The binder covered a patch of a DUF6197 family protein from Mycobacteroides chelonae, made up of helices and neighbouring loops, where aromatic side chains lay among polar and charged ones. The structures and binding outcomes described here came from computation, and none was measured.

Target sequence: MSEKTVVEILEGGLDYLRKNGWRRGDFGYENPGDTCKAFALGAIYAAGEVPAGNFWGSPINIRSAVHCLNDELPSNAHGSVTYFNDAIAKRRRDVERVFARAIKKAKLDAAESATQTVEAA

Starting design, a 92-residue minibinder: HLFKSRAMKEAYAFAIGYVYRNKLDITPKELEEVMLKLYKEAKKDGEAMIYLPEKGLAIAMKVDKNGEIELTLADDPKKLPKGYKLVEFKFN

Structure prediction before any mutation:
Amino acid sequence: MSEKTVVEILEGGLDYLRKNGWRRGDFGYENPGDTCKAFALGAIYAAGEVPAGNFWGSPINIRSAVHCLNDELPSNAHGSVTYFNDAIAKRRRDVERVFARAIKKAKLDAAESATQTVEAA
Amino acid sequence: HLFKSRAMKEAYAFAIGYVYRNKLDITPKELEEVMLKLYKEAKKDGEAMIYLPEKGLAIAMKVDKNGEIELTLADDPKKLPKGYKLVEFKFN
Repeated sequence: MSEKTVVEILEGGLDYLRKNGWRRGDFGYENPGDTCKAFALGAIYAAGEVPAGNFWGSPINIRSAVHCLNDELPSNAHGSVTYFNDAIAKRRRDVERVFARAIKKAKLDAAESATQTVEAA
Repeated sequence: HLFKSRAMKEAYAFAIGYVYRNKLDITPKELEEVMLKLYKEAKKDGEAMIYLPEKGLAIAMKVDKNGEIELTLADDPKKLPKGYKLVEFKFN
């Protein structure tokens, strides 16, 4: 079975939040199959079908999806989606907007990489 | 406040999350300074550690040959991987 792409993980995370709900703090998604409310990073783990909490041991595309989210944050979030989710976001829609921007950028980046690969060949 | 490499941006975001969740008395700018020193040493030697007892923070960084980073944070250096080179650090 093919590994999920960054775009698929980001889209799956947004779908998870919309379906199961959003929260702040440590309480949320922990293991594949959970359907509880999650914070932004929990939704990414859920989309990747991996246990929460071991960021550095996660597959590269999960870590890359988190990087895409971090890149779409306002400056006062200091590049951390965890901090944004817990301290800055007022409602689920604020987090959903970050996901939406990250998905748009990730799709553009994927399209650009495909074009560059064809030209190099 | 700006790290240019993806690996350092990723590590900094992780560290900011840790600082917030553990309510550590370290500002984002102070953490930036620590992370820059840590990176310079870890890139040179493959690994490095900084301990800030006044902040309740110990940070270990490993940088592989491809520039990928792994970061471990704890309140006590005994909880970090063994064998990391302890690097001296002072805030300005």

The binder's first helix supplied most of the starting interface. One end met the target's His67, Arg63, Phe55 and Trp56, the middle crossed His78 and Ser80, and the other end reached Tyr83, Asp86 and Asp26. The binder's third strand also lay against Trp56. In each trial, a script made one substitution in the running best.

Trial 1 changed the binder's Glu10 to Arg, and the prediction was a setback. Glu10 had rested against the target's Phe55 and Trp56 and formed a salt bridge with Arg63. The variant could not be placed on the target with confidence. Arginine put a positive charge where a negative one had faced Arg63, which probably turned attraction into repulsion.

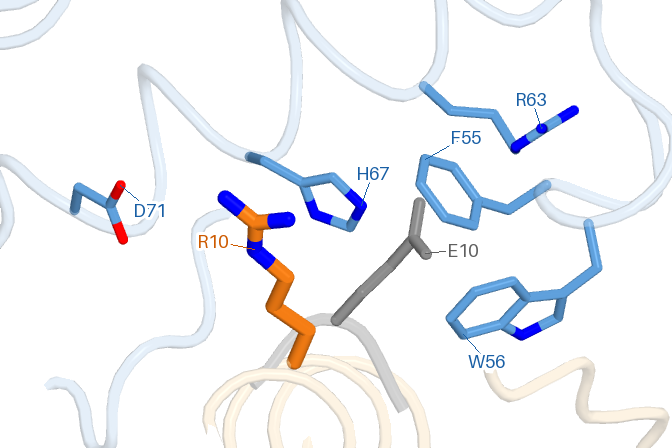
Glu10 to Arg near Phe55, Trp56, Arg63 and His67, with the old side chain gray, the new one orange and the target's residues blue. Throughout, dashed lines are the polar contacts of just the one model drawn; the text goes by what most predictions agree on, which may be fewer bonds.

Carrying Lys9 to Leu, the modelled complex of trial 2 appeared less stable than the running best. Lys9 had lain against the target's His67, and with leucine the binder's position became uncertain. A short, branched hydrocarbon may have been a poor replacement for a flexible, charged chain beside a polar ring.

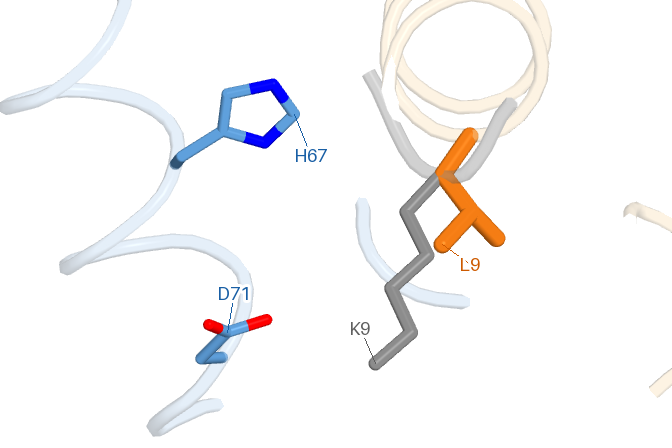
Lys9 to Leu, with the target's His67 and Asp71.

Once Gly17 was changed to Arg in trial 3, the predicted interaction was undermined. The glycine, in the first helix, had only grazed the target's Ser80 and Thr82, and the variant had no reliable binding arrangement. Glycine lets a helix approach a surface closely, so there was probably too little room for arginine.

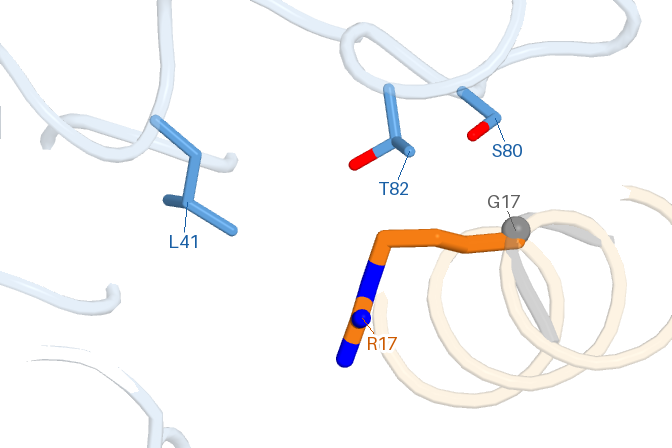
Gly17 to Arg, laid onto the earlier design's pose, with the target's Leu41, Ser80 and Thr82.

Trial 4 evaluated Phe14 to Trp, and this binder was predicted to bind about as strongly as the running best. Like phenylalanine, tryptophan sat against the target's Phe55 and Trp56, and its larger ring also reached Leu41. However, the binder's Glu10 lost its salt bridge to Arg63. The gain and loss may have cancelled, and the substitution was not kept.

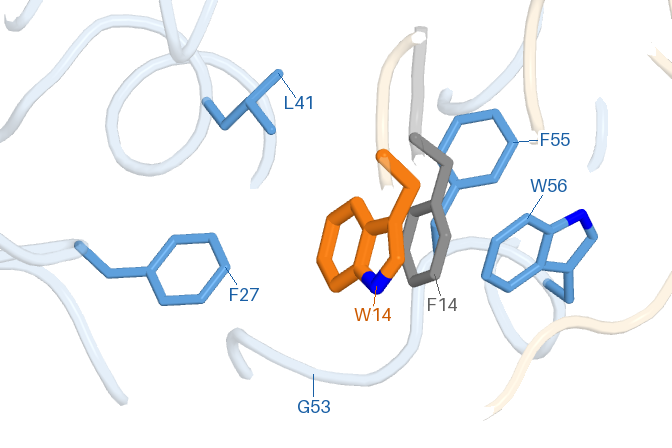
Phe14 to Trp, with the target's Phe27, Leu41, Phe55 and Trp56.

With Glu10 to Lys applied in trial 5, predicted binding was reduced. No dependable complex emerged to replace the glutamate's contacts with the target's Phe55, Trp56 and Arg63. Lysine has a hydrocarbon stem that could lie along aromatic rings, but its positive tip, like arginine's, was presumably ill suited to Arg63.

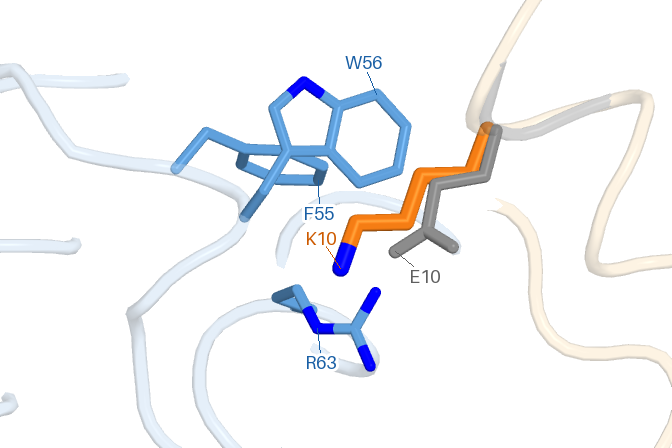
Glu10 to Lys, laid onto the earlier design's pose, with the target's Phe55, Trp56 and Arg63.

For Glu33 to Lys, in trial 6, the computed result was a neutral change. Neither residue at this position in the binder's second helix made lasting contact with the target, which probably explained why a charge reversal mattered so little. The running best kept its glutamate.

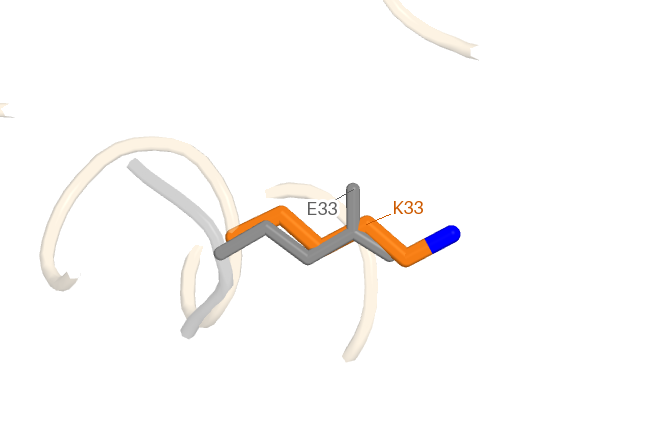
Glu33 to Lys, with no target residue close enough to be drawn.

With Ile16 to Thr, the complex in trial 7 was predicted to be less stable than the running best. Ile16 had nestled against the target's His78, Ser80 and Tyr83, whereas the threonine variant could not be positioned reliably. Threonine is similarly branched but smaller and more polar, and it likely offered those rings too little nonpolar surface.

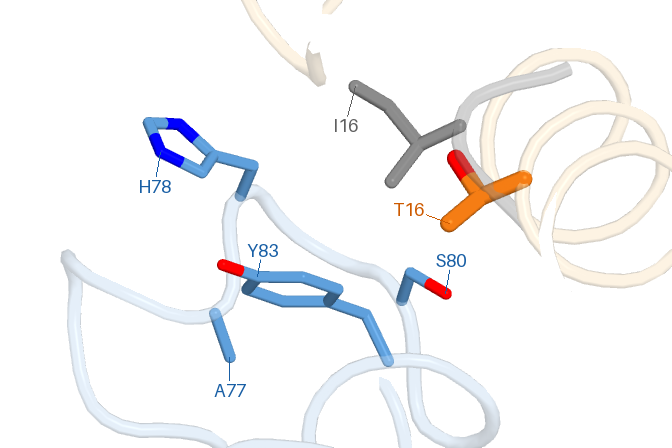
Ile16 to Thr, with the target's His78, Ser80 and Tyr83.

After Ala13 was changed to His in trial 8, the modelled interaction weakened. Ala13 had sat against the target's Ser80 and hydrogen-bonded to it through the binder's backbone. The variant's placement was doubtful. A backbone hydrogen bond requires a close approach, which a ring in place of a methyl group may have blocked.

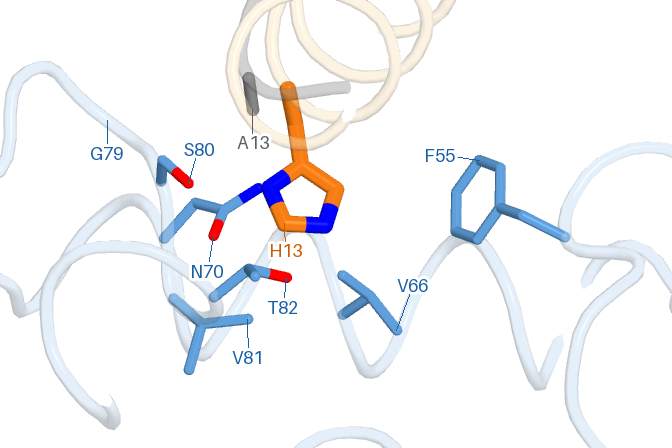
Ala13 to His, with the target's Phe55, Asn70, Gly79, Ser80 and Thr82.

Trial 9 tested Ala11 to Trp, giving a binder expected to bind more weakly than the running best. Ala11 had only brushed the target's Trp56, and no trustworthy complex was obtained with tryptophan. Although aromatic rings can stack, this bulky one may have crowded either Trp56 or the binder's own fold.

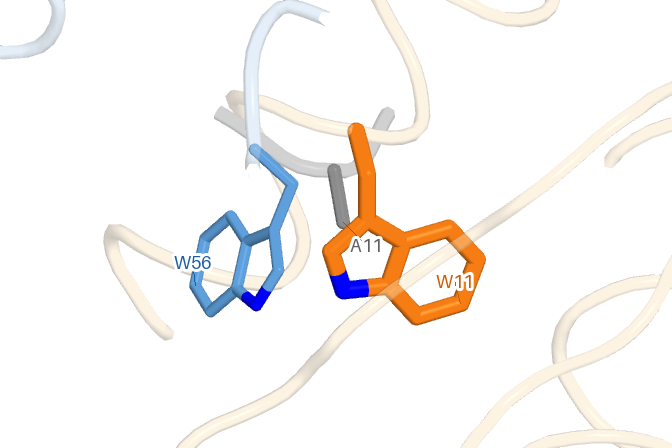
Ala11 to Trp, with the target's Trp56.

When Arg6 to Leu was applied in trial 10, computed binding fell. Arg6, early in the first helix, had lain against the target's His67, and the leucine variant had no well-defined position. As with the binder's Lys9, the result suggested that a long, polar side chain suited this histidine better than a compact, nonpolar one.

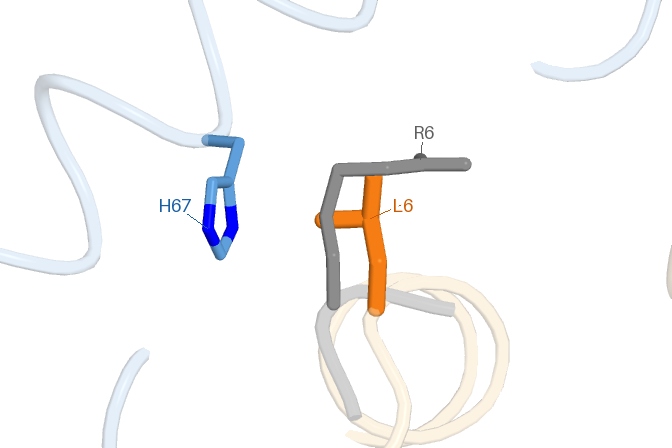
Arg6 to Leu, with the target's His67.

Trial 11, Ala13 to Tyr, amounted to a predicted setback. The alanine's close contact and backbone hydrogen bond with the target's Ser80 gave way to an uncertain arrangement. Tyrosine and histidine differ in chemistry but are both much larger than alanine, so lack of space was the simplest inference.

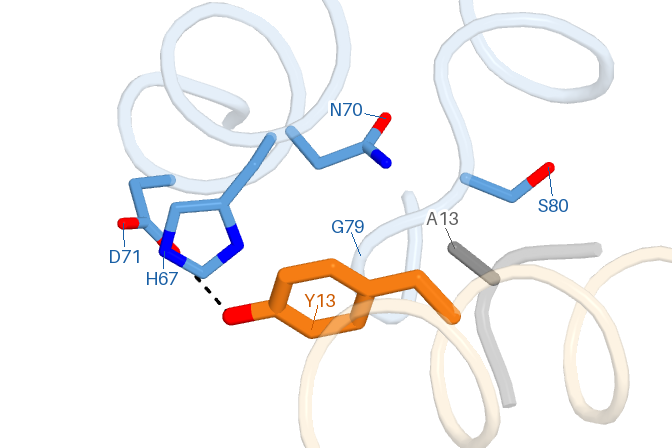
Ala13 to Tyr, with the target's His67, Asn70, Gly79 and Ser80.

Carrying Ile69 to Tyr, the complex in trial 12 appeared less stable in the prediction than the running best. Ile69, on the binder's third strand, had made only glancing contact with the target's Trp56, and the variant could not be confidently placed. So light a contact explained little, though the larger ring might have disturbed the strand.

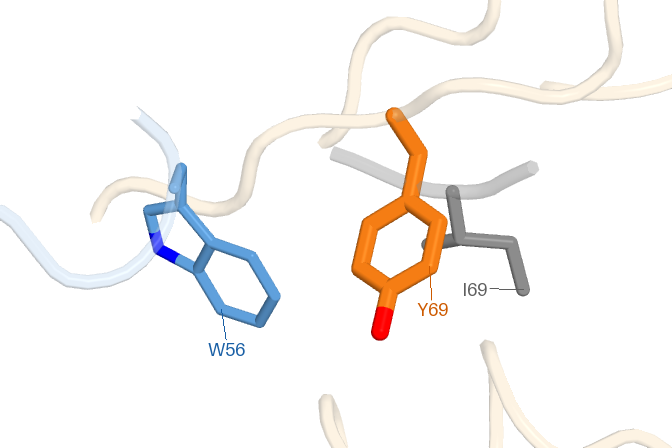
Ile69 to Tyr, with the target's Trp56.

Once Glu70 became Leu in trial 13, the computed interaction suffered. Glu70 had rested against the target's Trp56, next to the binder's Leu71, whose backbone hydrogen-bonded to that tryptophan. The variant yielded no reliable complex. Leucine would ordinarily suit an aromatic neighbour, so the old contact did not explain the loss.

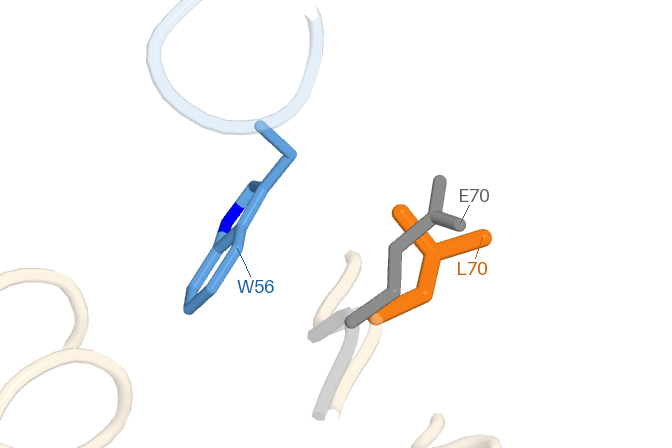
Glu70 to Leu, with the target's Trp56.

Trial 14 evaluated Glu10 to Tyr, and predicted binding was weaker than for the running best. Tyrosine might have complemented the target's Phe55 and Trp56, but it could not form a salt bridge with Arg63, and the binder's placement was again unclear. Because tyrosine is uncharged, repulsion alone could not account for the results here. Glutamate's negative charge and modest size probably both helped.

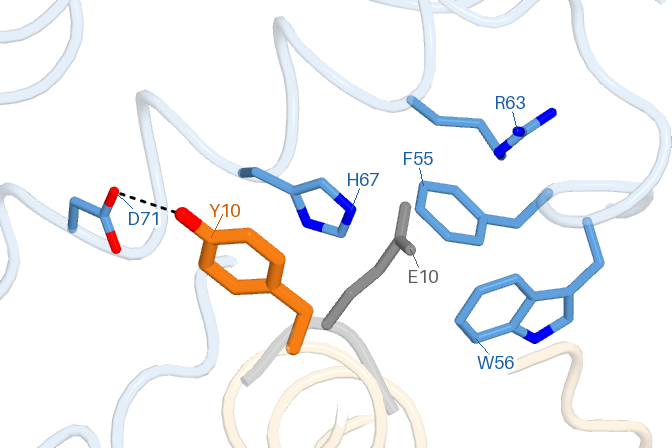
Glu10 to Tyr, with the target's Phe55, Trp56, Arg63 and His67.

With Phe14 to Tyr applied in trial 15, predicted binding was enhanced, and the variant became the running best. Tyrosine met the same target residues as phenylalanine, Phe55 and Trp56. It preserved that aromatic contact without tryptophan's bulk, but no new interaction explained the benefit of its hydroxyl group.

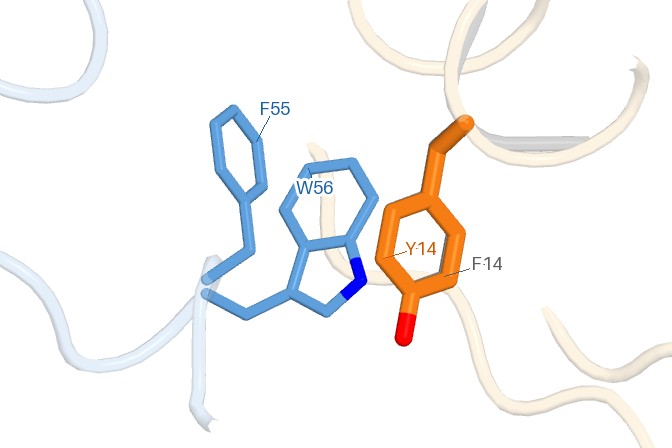
Phe14 to Tyr, with the target's Phe55 and Trp56.

Trial 16 added His1 to Gln to the Tyr14 design, and the computed result was an improvement. The histidine, at the binder's N-terminus, had skimmed the target's His78 and Gly79, while glutamine made no persistent contact. The old contact was apparently dispensable, though the reason for the gain was unclear. Gln1 joined Tyr14 in the running best.

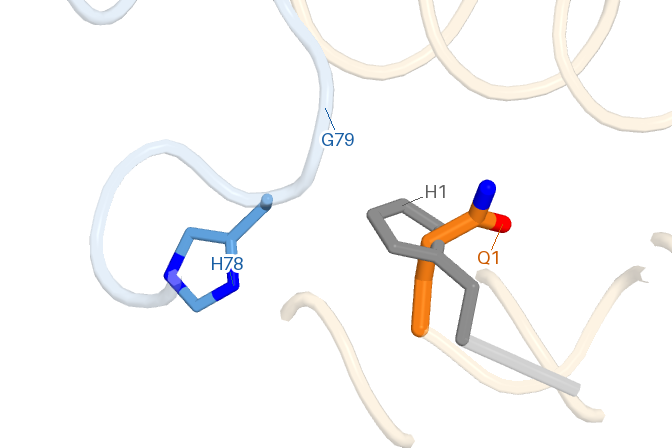
His1 to Gln, with the target's His78 and Gly79.

Bearing Gly17 to Asp, the modelled complex of trial 17 appeared less stable than the running best. Where glycine had lightly touched the target's Ser80 and Thr82, aspartate pressed against Thr82. The binder's Ala13 no longer sat snugly against Ser80, and its Arg21 gained contact with the target's Phe27 but lost both Thr82 and the salt bridge to Asp86. Since oppositely charged arginine had also fared poorly here, the likely problem was that a side chain displaced the neighbouring contacts.

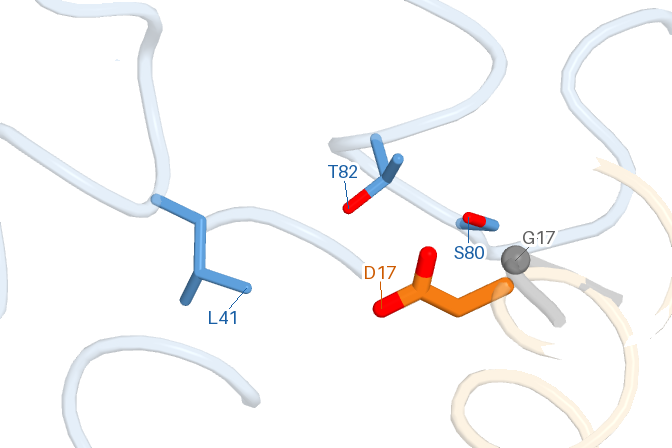
Gly17 to Asp, with the target's Leu41, Ser80 and Thr82.

Once Leu24 was changed to Lys in trial 18, the predicted interaction was greatly strengthened, and the substitution was kept. This position lay in the loop after the binder's first helix, and neither residue touched the target consistently, so contacts did not explain the gain. Lysine may have suited the loop better or complemented the target's acidic residues from a distance.

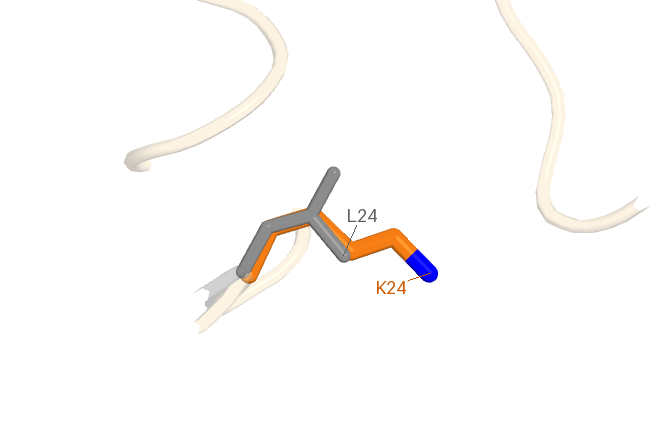
Leu24 to Lys, with no target residue close enough to be drawn.

The best design overall combined Phe14 to Tyr, His1 to Gln and Leu24 to Lys. It was predicted to bind far better than the start, with a confidently modelled interface.

Final design: QLFKSRAMKEAYAYAIGYVYRNKKDITPKELEEVMLKLYKEAKKDGEAMIYLPEKGLAIAMKVDKNGEIELTLADDPKKLPKGYKLVEFKFN

Most starting contacts remained. In addition, the binder's Arg6 hydrogen-bonded to the target's Ser64, its Tyr12 lay against His78, and its Glu68 formed a salt bridge with Arg63. The contact of Lys9 with the target's His67 and the hydrogen bond from Arg21 to the target's Gly25 were no longer seen. None of these shifts could be assigned to one substitution.

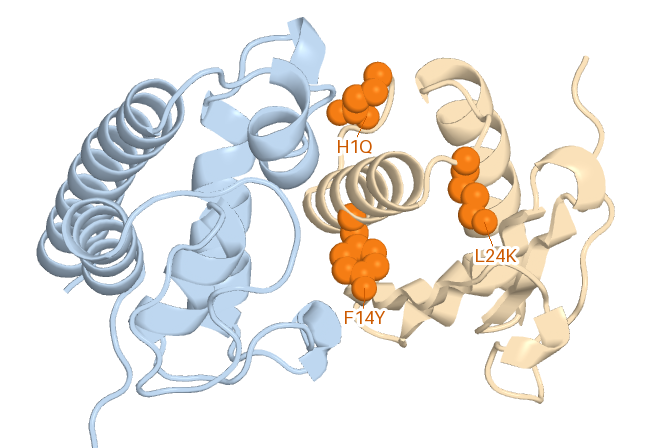
The whole final complex, with the target pale blue, the binder pale orange and the side chains that differ from the start as orange spheres.

For this target, the predictions favored a closely seated helix with Ala13 and Gly17 facing the target's Ser80 and Thr82, and nonpolar Ile16 against His78 and Tyr83. They favored an aromatic residue at binder position 14, with tyrosine the best of those tried, against Phe55 and Trp56, an acidic Glu10 facing Arg63, and long, polar Arg6 and Lys9 near His67. The binder's Tyr20 against Tyr83, Arg21 paired with Asp26 and Asp86, and Leu71 against Trp56 also carried the modelled interface, though they were never varied. Outside the steady contacts, Gln1 and especially Lys24 were preferred.

The predictions disfavored enlarging binder positions 11, 13, 17 or 69, placing a basic or aromatic residue at 10, swapping Ile16 for a smaller polar residue, and putting leucine at 6, 9 or 70.